Editing a helical minibinder against a HEAT repeat protein

The starting design is a 77-residue minibinder that lays two helices across a HEAT repeat-containing protein from Rubritalea.

Starting design: KKKKKKKKKKKKKIQIYYAVENLGRRIFLLILLLEEIKKAIKNGKMTPKTMKKFRKEMNLRIKRFKEAAENLKKVLK

Target: MADALWMRLREVRWGDYEVSTGKAERLDKLLQDLASRKEARAMRASQDVWRLLCSGGIRSAAVPVIPFLVEIIDVSGDNVRCEILDILKSCALGVDKLESALGEQLREALITARNDLFWLRRKAKGDVAIAVESFYDAAV

Predicted complex (target, then binder):
């Protein structure tokens, strides 16, 4: 039986991870907002998640966040899916610039995400199809 | 009272902030795509199939950039 998203987010020790600005604990609420049925809220959250994880270089908080992004895609509309896939692609293209141990952890998470998103690669159309293919090609 | 006027100003500043950041993100993604294309040329991996993939992604990135630019112009009115 799967635990609720918010319960699993609370179990992450966000303080152990770095973000570009502010505190990593913000990711708890941001990821819940990203999963919101209200598109405007989810889209705004996606911008904040991208800023914390990807702006100016990939941050260590990306490692615990990747599995949640994959889960949230399942319940997202196409616009939010594209935003999540862009975050994943940015992480994939930046992984080689991280410290060896952190880079390996992120690479493992991205490979897992790639495998878990096979269903989307098969079903997606339009912009989502282009975005998932782009992530797929970057995450090798 | 003056609270409504102050609240409306704050909401407008937040709107502008997100519009600027979104445009910046679209520019960054375009730059990433250009770097991917340059690497493919350098590594001899530019095939008809690869060129078609890059063209599709370029169309997406240009579309997102135009949308973000138009939104910022609208918010700045």
């Amino acid at each position: 039986m799967a635990d609720a998203l918010w319960m699993r987010l609370r179990e992450v020790r966000w303080g152990d991870y770095e973000v570009s600005t502010g505190k990593a604990e913000r990711l708890d609420k941001l990821l819940q907002d990203l999963a919101s049925r209200k598109e405007a809220r989810a889209m705004r959250a996606s911008q904040d998640v991208w800023r914390l994880l990807c702006s100016g270089g990939i941050r260590s908080a990306a490692v615990p966040v990747i599995p949640f992004l994959v889960e949230i895609i399942d319940v997202s509309g196409d616009n939010v899916r594209c935003e999540i896939l862009d975050i994943l692609k940015s992480c994939a293209l930046g992984v080689d610039k991280l410290e060896s141990a952190l880079g390996e952890q992120l690479r493992e998470a991205l490979i897992t995400a790639r495998n878990d998103l096979f269903w989307l690669r098969r079903k997606a159309k339009g912009d989502v199809a282009i975005a998932v293919e782009s992530f797929y090609d970057a995450a090798v | 009272k003056k609270k409504k006027k102050k609240k409306k100003k704050k909401k407008k500043k937040i709107q502008i902030y997100y519009a600027v950041e979104n445009l910046g993100r679209r520019i960054f993604l375009l730059i990433l795509l250009l770097e991917e294309i340059k690497k493919a040329i350098k590594n001899g991996k530019m095939t008809p199939k690869t060129m078609k993939k890059f063209r599709k992604e370029m169309n997406l990135r240009i579309k997102r950039f135009k949308e973000a630019a138009e939104n910022l112009k609208k918010v700045l009115k």

Every structure and outcome here is a prediction, with no measured affinity behind it. Edits are made to the binder, and three-letter names denote target residues unless marked otherwise.

The target's site is helical. Binder helix 1, which supplies the contacts at positions 17 to 36, runs from Arg44 and Arg51 past Trp50 to Leu93. Helix 2, through positions 53 to 64, covers Ile130 and pairs lysines and arginines with Asp86, Asp127, Glu133 and Asp137. Each step edits the template, meaning the best design so far.

Step 1 changes glutamate 36 to tryptophan, lysine 53 to proline, glutamate 57 to glutamine and arginine 61 to glycine. Both glutamates paired with Lys89, the lysine with Glu133 and Asp137, and the arginine with Asp86. The variant underperforms badly in silico. The tryptophan packs on Leu93 and the glutamine hydrogen-bonds to Ser134, but those salt bridges vanish, and proline and glycine may destabilize helix 2.

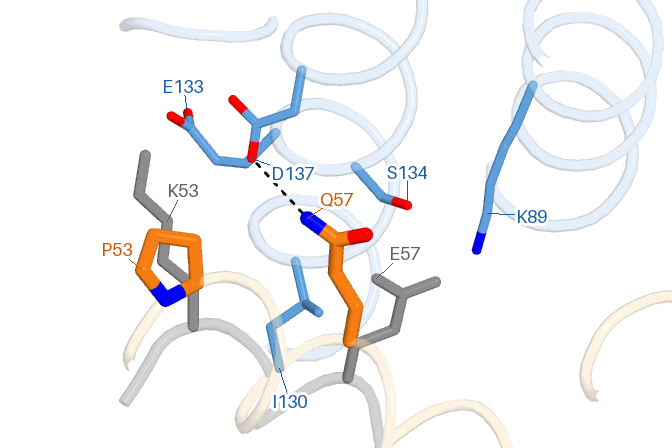
Glutamate 57 to glutamine and lysine 53 to proline near Lys89, Glu133 and Asp137, with old side chains gray, new ones orange and target residues blue. The close-ups each come from a single predicted structure, whose polar contacts are dashed; the description keeps to bonds found in a majority of the models.

Step 2 takes phenylalanine 28 to tyrosine, against Trp50, and arginine 64 to glutamate, where the arginine paired with Asp127. This underperforms in silico. The tyrosine keeps the packing, while the glutamate sits near Asp86, making repulsion a plausible cause.

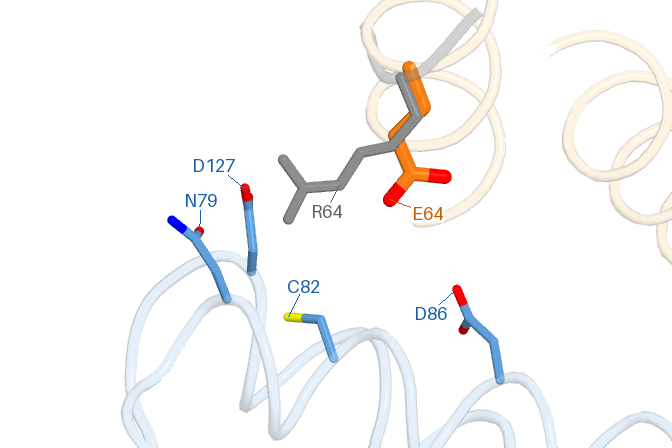
Arginine 64 to glutamate, with Asp86 and Asp127.

Step 3 combines glutamate 21 to glutamine, asparagine 22 to leucine, lysine 53 to tyrosine and lysine 63 to leucine. The originals contacted, respectively, Arg51, Gln47, the Glu133 and Asp137 pair, and Asp127. It underperforms heavily in silico, and no reliable binding arrangement emerges. Losing several charge pairs together may be responsible.

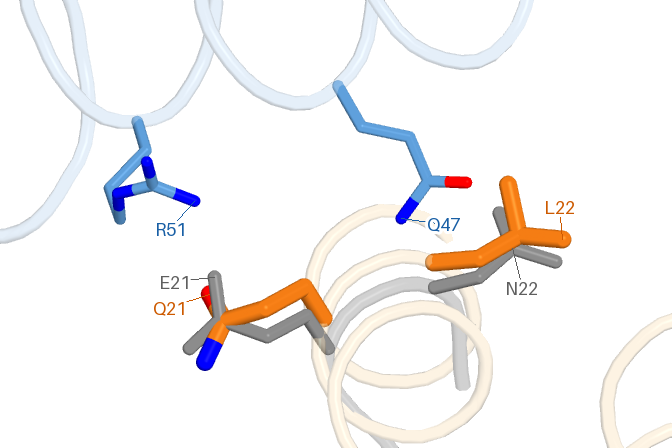
Glutamate 21 to glutamine and asparagine 22 to leucine, overlaid on the template's pose by Gln47 and Arg51.

In step 4, glutamate 36 to isoleucine accompanies lysine 53 to tyrosine, replacing the partners of Lys89 and of Glu133 and Asp137. The pair underperforms by a wide margin in silico. Its placement is uncertain, though neither new side chain could form the old salt bridges.

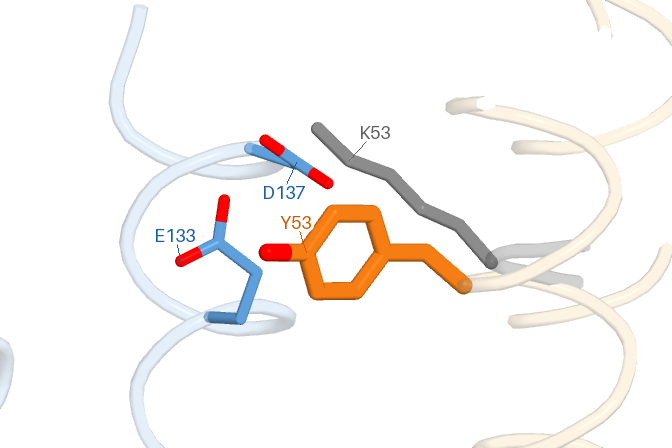
Lysine 53 to tyrosine, beside Glu133 and Asp137.

Step 5 edits tyrosine 17 to glutamine and glutamate 21 to aspartate, both at Arg51, plus leucine 32 to tryptophan and glutamate 36 to threonine, both at Leu93. In silico it underperforms severely. With no dependable pose, the cause stays open.

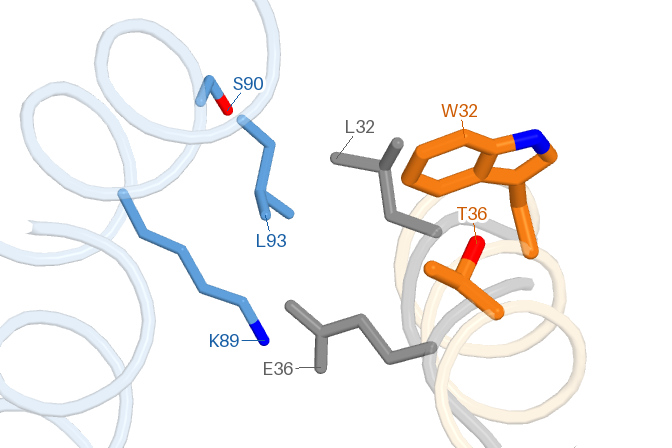
Leucine 32 to tryptophan and glutamate 36 to threonine, overlaid on the template's pose near Lys89 and Leu93.

Step 6 tries arginine 25 to isoleucine, leucine 60 to methionine, arginine 61 to glutamine and lysine 63 to arginine. Position 25 touched Gln47, Trp50 and Glu83, position 60 Asp127 and Ile130, position 61 Asp86, and position 63 Asp127. It roughly ties the template in silico and is not kept. Packing and the Asp127 pairing survive, and the binder's Arg64 picks up Glu83, perhaps offsetting salt bridges lost at 21, 25 and 61.

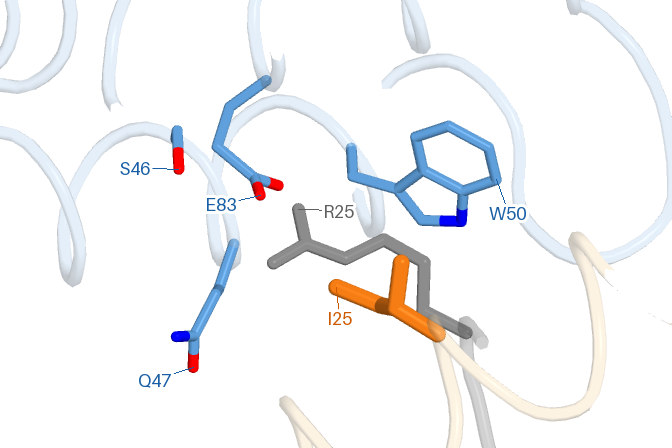
Arginine 25 to isoleucine, among Gln47, Trp50 and Glu83.

Step 7 pairs lysine 53 to tyrosine with arginine 64 to tyrosine, at the contacts with Glu133, Asp137 and Asp127. The result greatly underperforms in silico and cannot be placed with confidence. Helix 2 probably needs positive charge against this acidic surface.

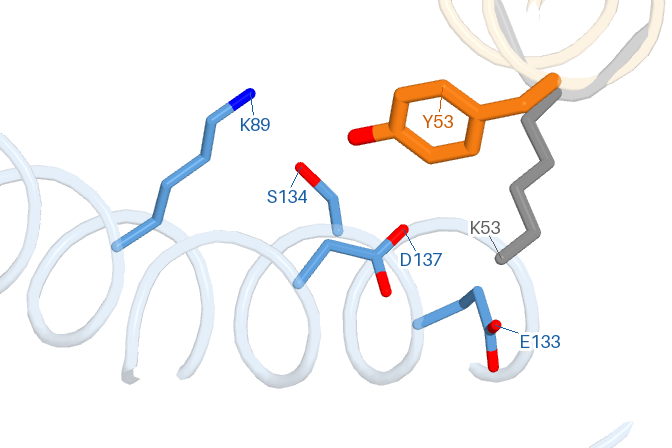
Lysine 53 to tyrosine, overlaid on the template's pose near Glu133 and Asp137.

Step 8 brings asparagine 22 to glutamine, leucine 29 to arginine, leucine 60 to lysine and arginine 64 to valine. These touched Gln47, Asp86, Ile130 and Asp127, respectively. It underperforms sharply in silico. No trustworthy pose results, possibly because charges replace packing leucines while an Asp127 partner disappears.

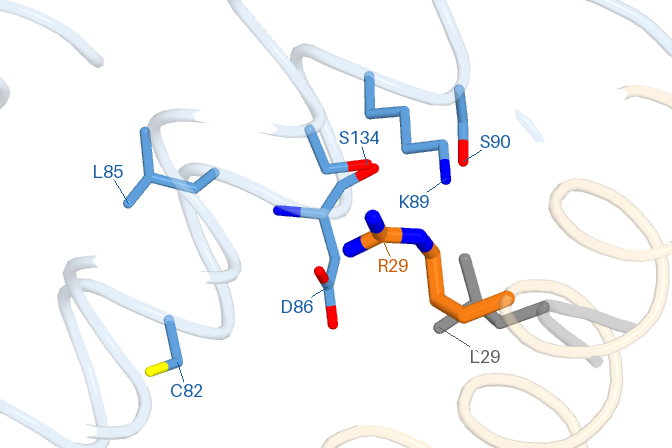
Leucine 29 to arginine, overlaid on the template's pose by Asp86 and Lys89.

Step 9 changes tyrosine 17 to aspartate, asparagine 22 to glutamine, glutamate 36 to arginine and lysine 53 to arginine. Their partners were Arg51, Gln47, Lys89, and Glu133 with Asp137. This set underperforms in silico. The aspartate loses contact, and although both arginines pair with Asp137, they approach Lys89 and Arg121, where like charges may exact a cost.

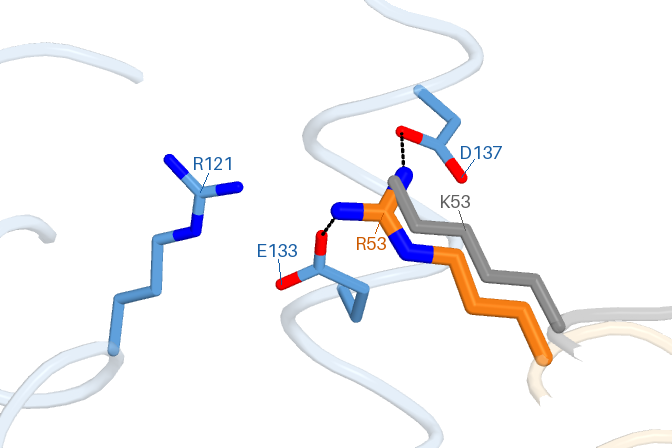
Lysine 53 to arginine, with Arg121, Glu133 and Asp137.

Step 10 makes two edits: glutamate 21 to glutamine, at the Arg51 salt bridge, and leucine 29 to methionine, against Asp86. The variant outperforms the template in silico and replaces it. The glutamine rests on Arg51, the methionine stays on Asp86, and the binder's Arg25 and Glu57 gain contacts with Ser46 and Ile130. A better fit may outweigh the lost salt bridge, though neither edit is tested alone.

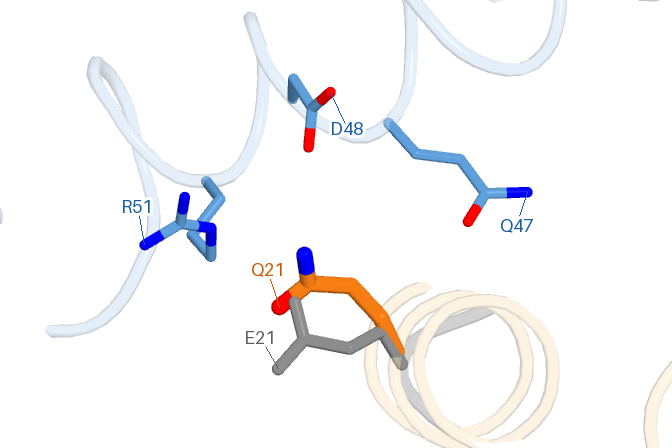
Glutamate 21 to glutamine, near Gln47, Asp48 and Arg51.

Step 11 takes tyrosine 17 to phenylalanine, leucine 32 to phenylalanine, arginine 61 to alanine and arginine 64 to alanine. They met Arg51, Ser90 with Leu93, Asp86, and Asp127, respectively. In silico, the design underperforms. It adopts a different pose, with position 32 on Glu39, Ala40 and Met43, suggesting that the removed polar contacts help set the orientation.

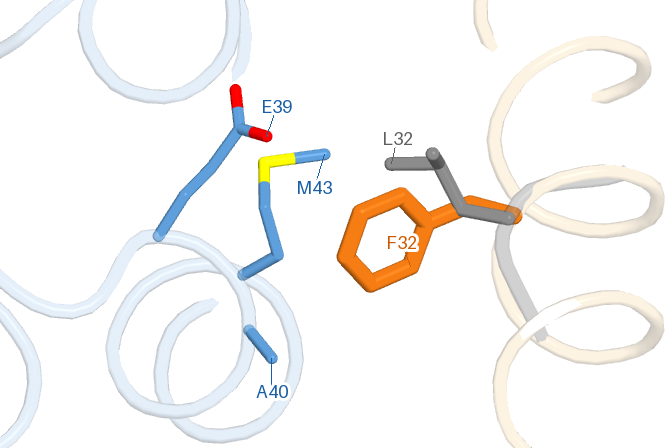
Leucine 32 to phenylalanine near Glu39, Ala40 and Met43, with the old binder laid onto the new pose.

Step 12 joins phenylalanine 28 to leucine, on Trp50, with arginine 61 to glutamate, where the arginine paired with Asp86 close to Lys89. It underperforms the template in silico. The leucine still reaches Trp50, but the glutamate faces Asp86, likely turning attraction into repulsion.

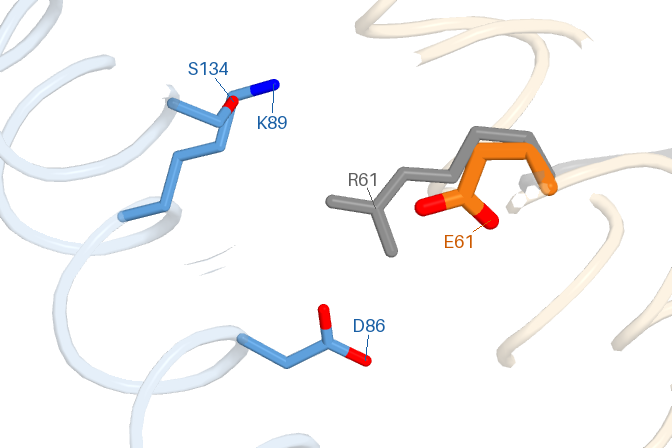
Arginine 61 to glutamate, with Asp86 and Lys89.

Step 13 tests glutamine 21 to arginine, arginine 25 to glutamine, phenylalanine 28 to leucine and lysine 53 to phenylalanine. Their contacts included Arg51, Glu83, Trp50 and Glu133, in that order. The combination underperforms drastically in silico, leaving the pose unresolved. An arginine beside Arg51 and an uncharged position 53 are both suspects.

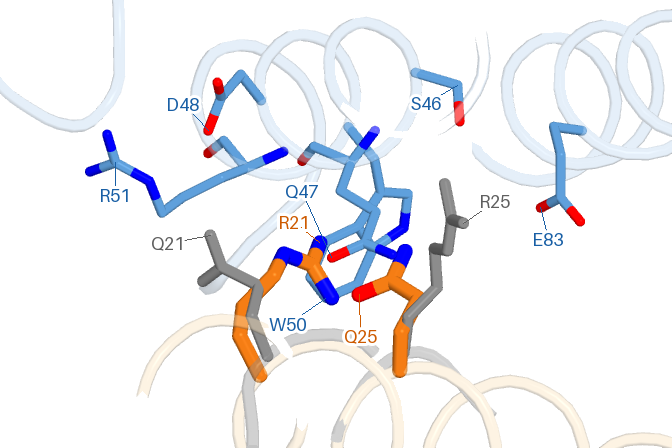
Arginine 25 to glutamine and glutamine 21 to arginine, overlaid on the template's pose near Trp50, Arg51 and Glu83.

Step 14 applies arginine 25 to isoleucine, arginine 26 to lysine, leucine 60 to methionine and lysine 63 to arginine. Position 25 touched Ser46, Gln47, Trp50 and Glu83, while the others met Glu83, Ile130 and Asp127. This outperforms in silico and becomes the template. The isoleucine packs on Gln47 and Trp50, the others keep their partners, and binder positions 21, 29 and 64 gain Asp48, Lys89 and Asn79. Retaining the binder's Arg61 may explain the contrast with step 6, but position 26 and the template also differ.

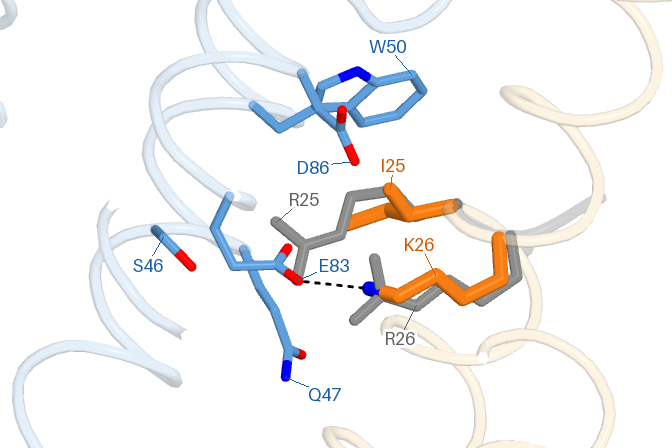
Arginine 25 to isoleucine and arginine 26 to lysine, around Gln47, Trp50 and Glu83.

Step 15 changes glutamine 15 to glycine, which was only grazing Arg44, and leucine 32 to glutamine, previously against Ser90 and Leu93. Performance in silico is about level, so the template stands. The new glutamine hydrogen-bonds to Ser90 and still packs on Leu93, so this spot apparently tolerates polarity.

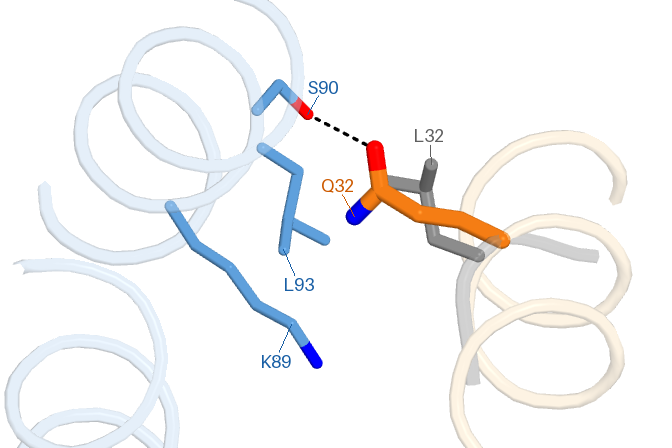
Leucine 32 to glutamine, beside Ser90 and Leu93.

Step 16 edits lysine 6 to threonine, lysine 10 to arginine and lysine 42 to leucine, none in steady contact, and glutamate 36 to glutamine, at Lys89 and Leu93. It runs about even in silico and is not carried forward. A hydrogen bond to Lys89 seems an adequate substitute for the salt bridge.

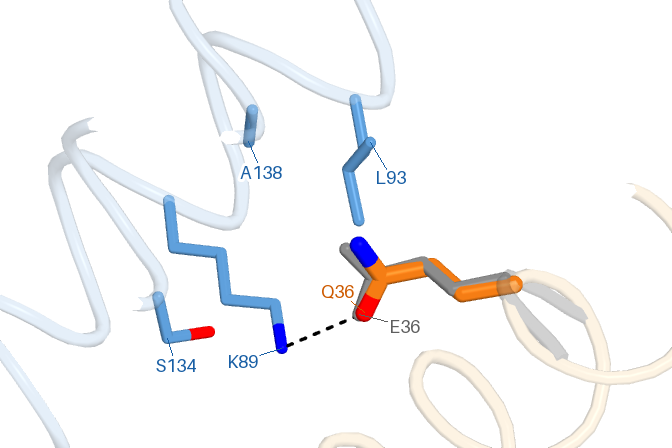
Glutamate 36 to glutamine, with Lys89 and Leu93.

Step 17 combines asparagine 22 to valine, isoleucine 25 to valine, phenylalanine 28 to methionine and glutamate 57 to valine. The first three lay along Gln47 and Trp50, and the glutamate touched Lys89, Ile130 and Ser134. The variant underperforms in silico. Packing persists, but position 57 keeps only Ile130 and the binder's Tyr17 and Tyr18 lose hydrogen bonds, which probably explains the drop.

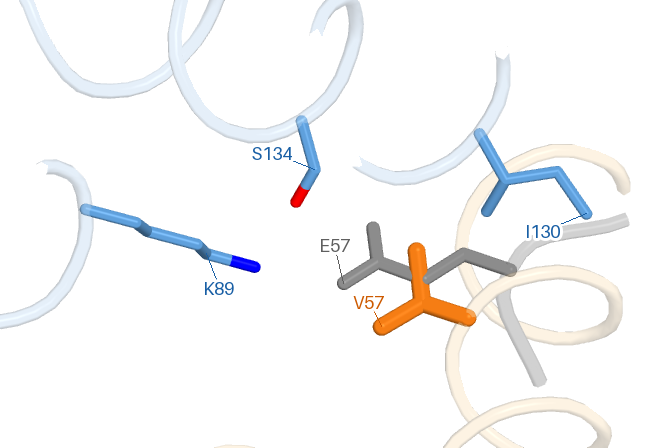
Glutamate 57 to valine, among Lys89, Ile130 and Ser134.

Step 18 takes tyrosine 17 to serine, tyrosine 18 to asparagine, phenylalanine 28 to isoleucine and methionine 29 to glutamate. These contacted Arg51, Arg44 with Asp48, Trp50, and Asp86 with Lys89. It underperforms by far in silico. The smaller residues at 17 and 18 lose Arg51 and Asp48, and the glutamate is probably repelled by nearby Glu83 and Asp86.

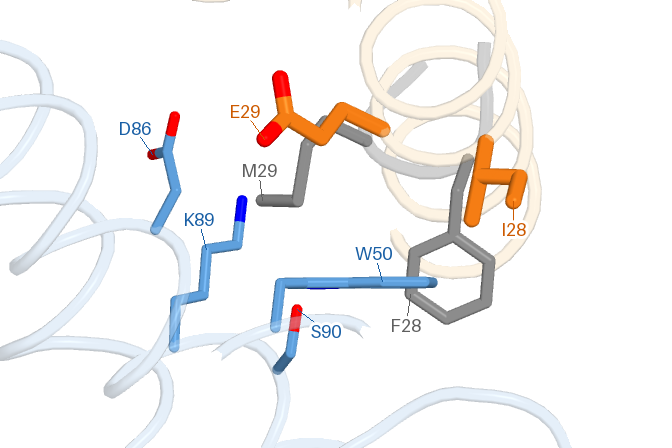
Methionine 29 to glutamate and phenylalanine 28 to isoleucine, near Trp50, Asp86 and Lys89.

The best design is the step 14 template, which also carries the step 10 edits. It far outperforms the start in silico, with a confidently predicted interface.

Final design: KKKKKKKKKKKKKIQIYYAVQNLGIKIFMLILLLEEIKKAIKNGKMTPKTMKKFRKEMNMRIRRFKEAAENLKKVLK

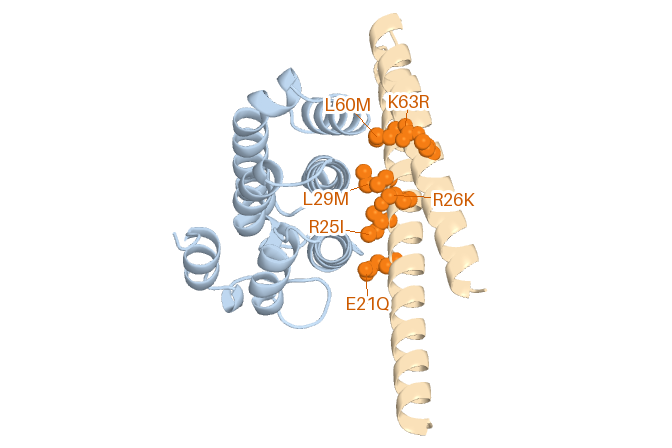
The final complex, with the target pale blue, the binder pale orange and side chains that differ from the start as orange spheres.

On helix 1, the predictions favor tyrosines at 17 and 18 for Arg51 and Asp48, glutamine at 21, isoleucine at 25 and phenylalanine at 28 over Trp50, lysine at 26 for Glu83, and methionine at 29. Leucine at 32 and glutamate at 36 suit Leu93 and Lys89, with glutamine tolerated at either. On helix 2, they favor lysine at 53 for Glu133 and Asp137, glutamate at 57 for Lys89 and Ser134, methionine at 60 over Ile130, and arginines at 61, 63 and 64 for Asp86 and Asp127. They disfavor acids near Asp86, aromatics or proline at 53, and arginine at 36. Because edits always come in groups, each single-position preference remains an inference.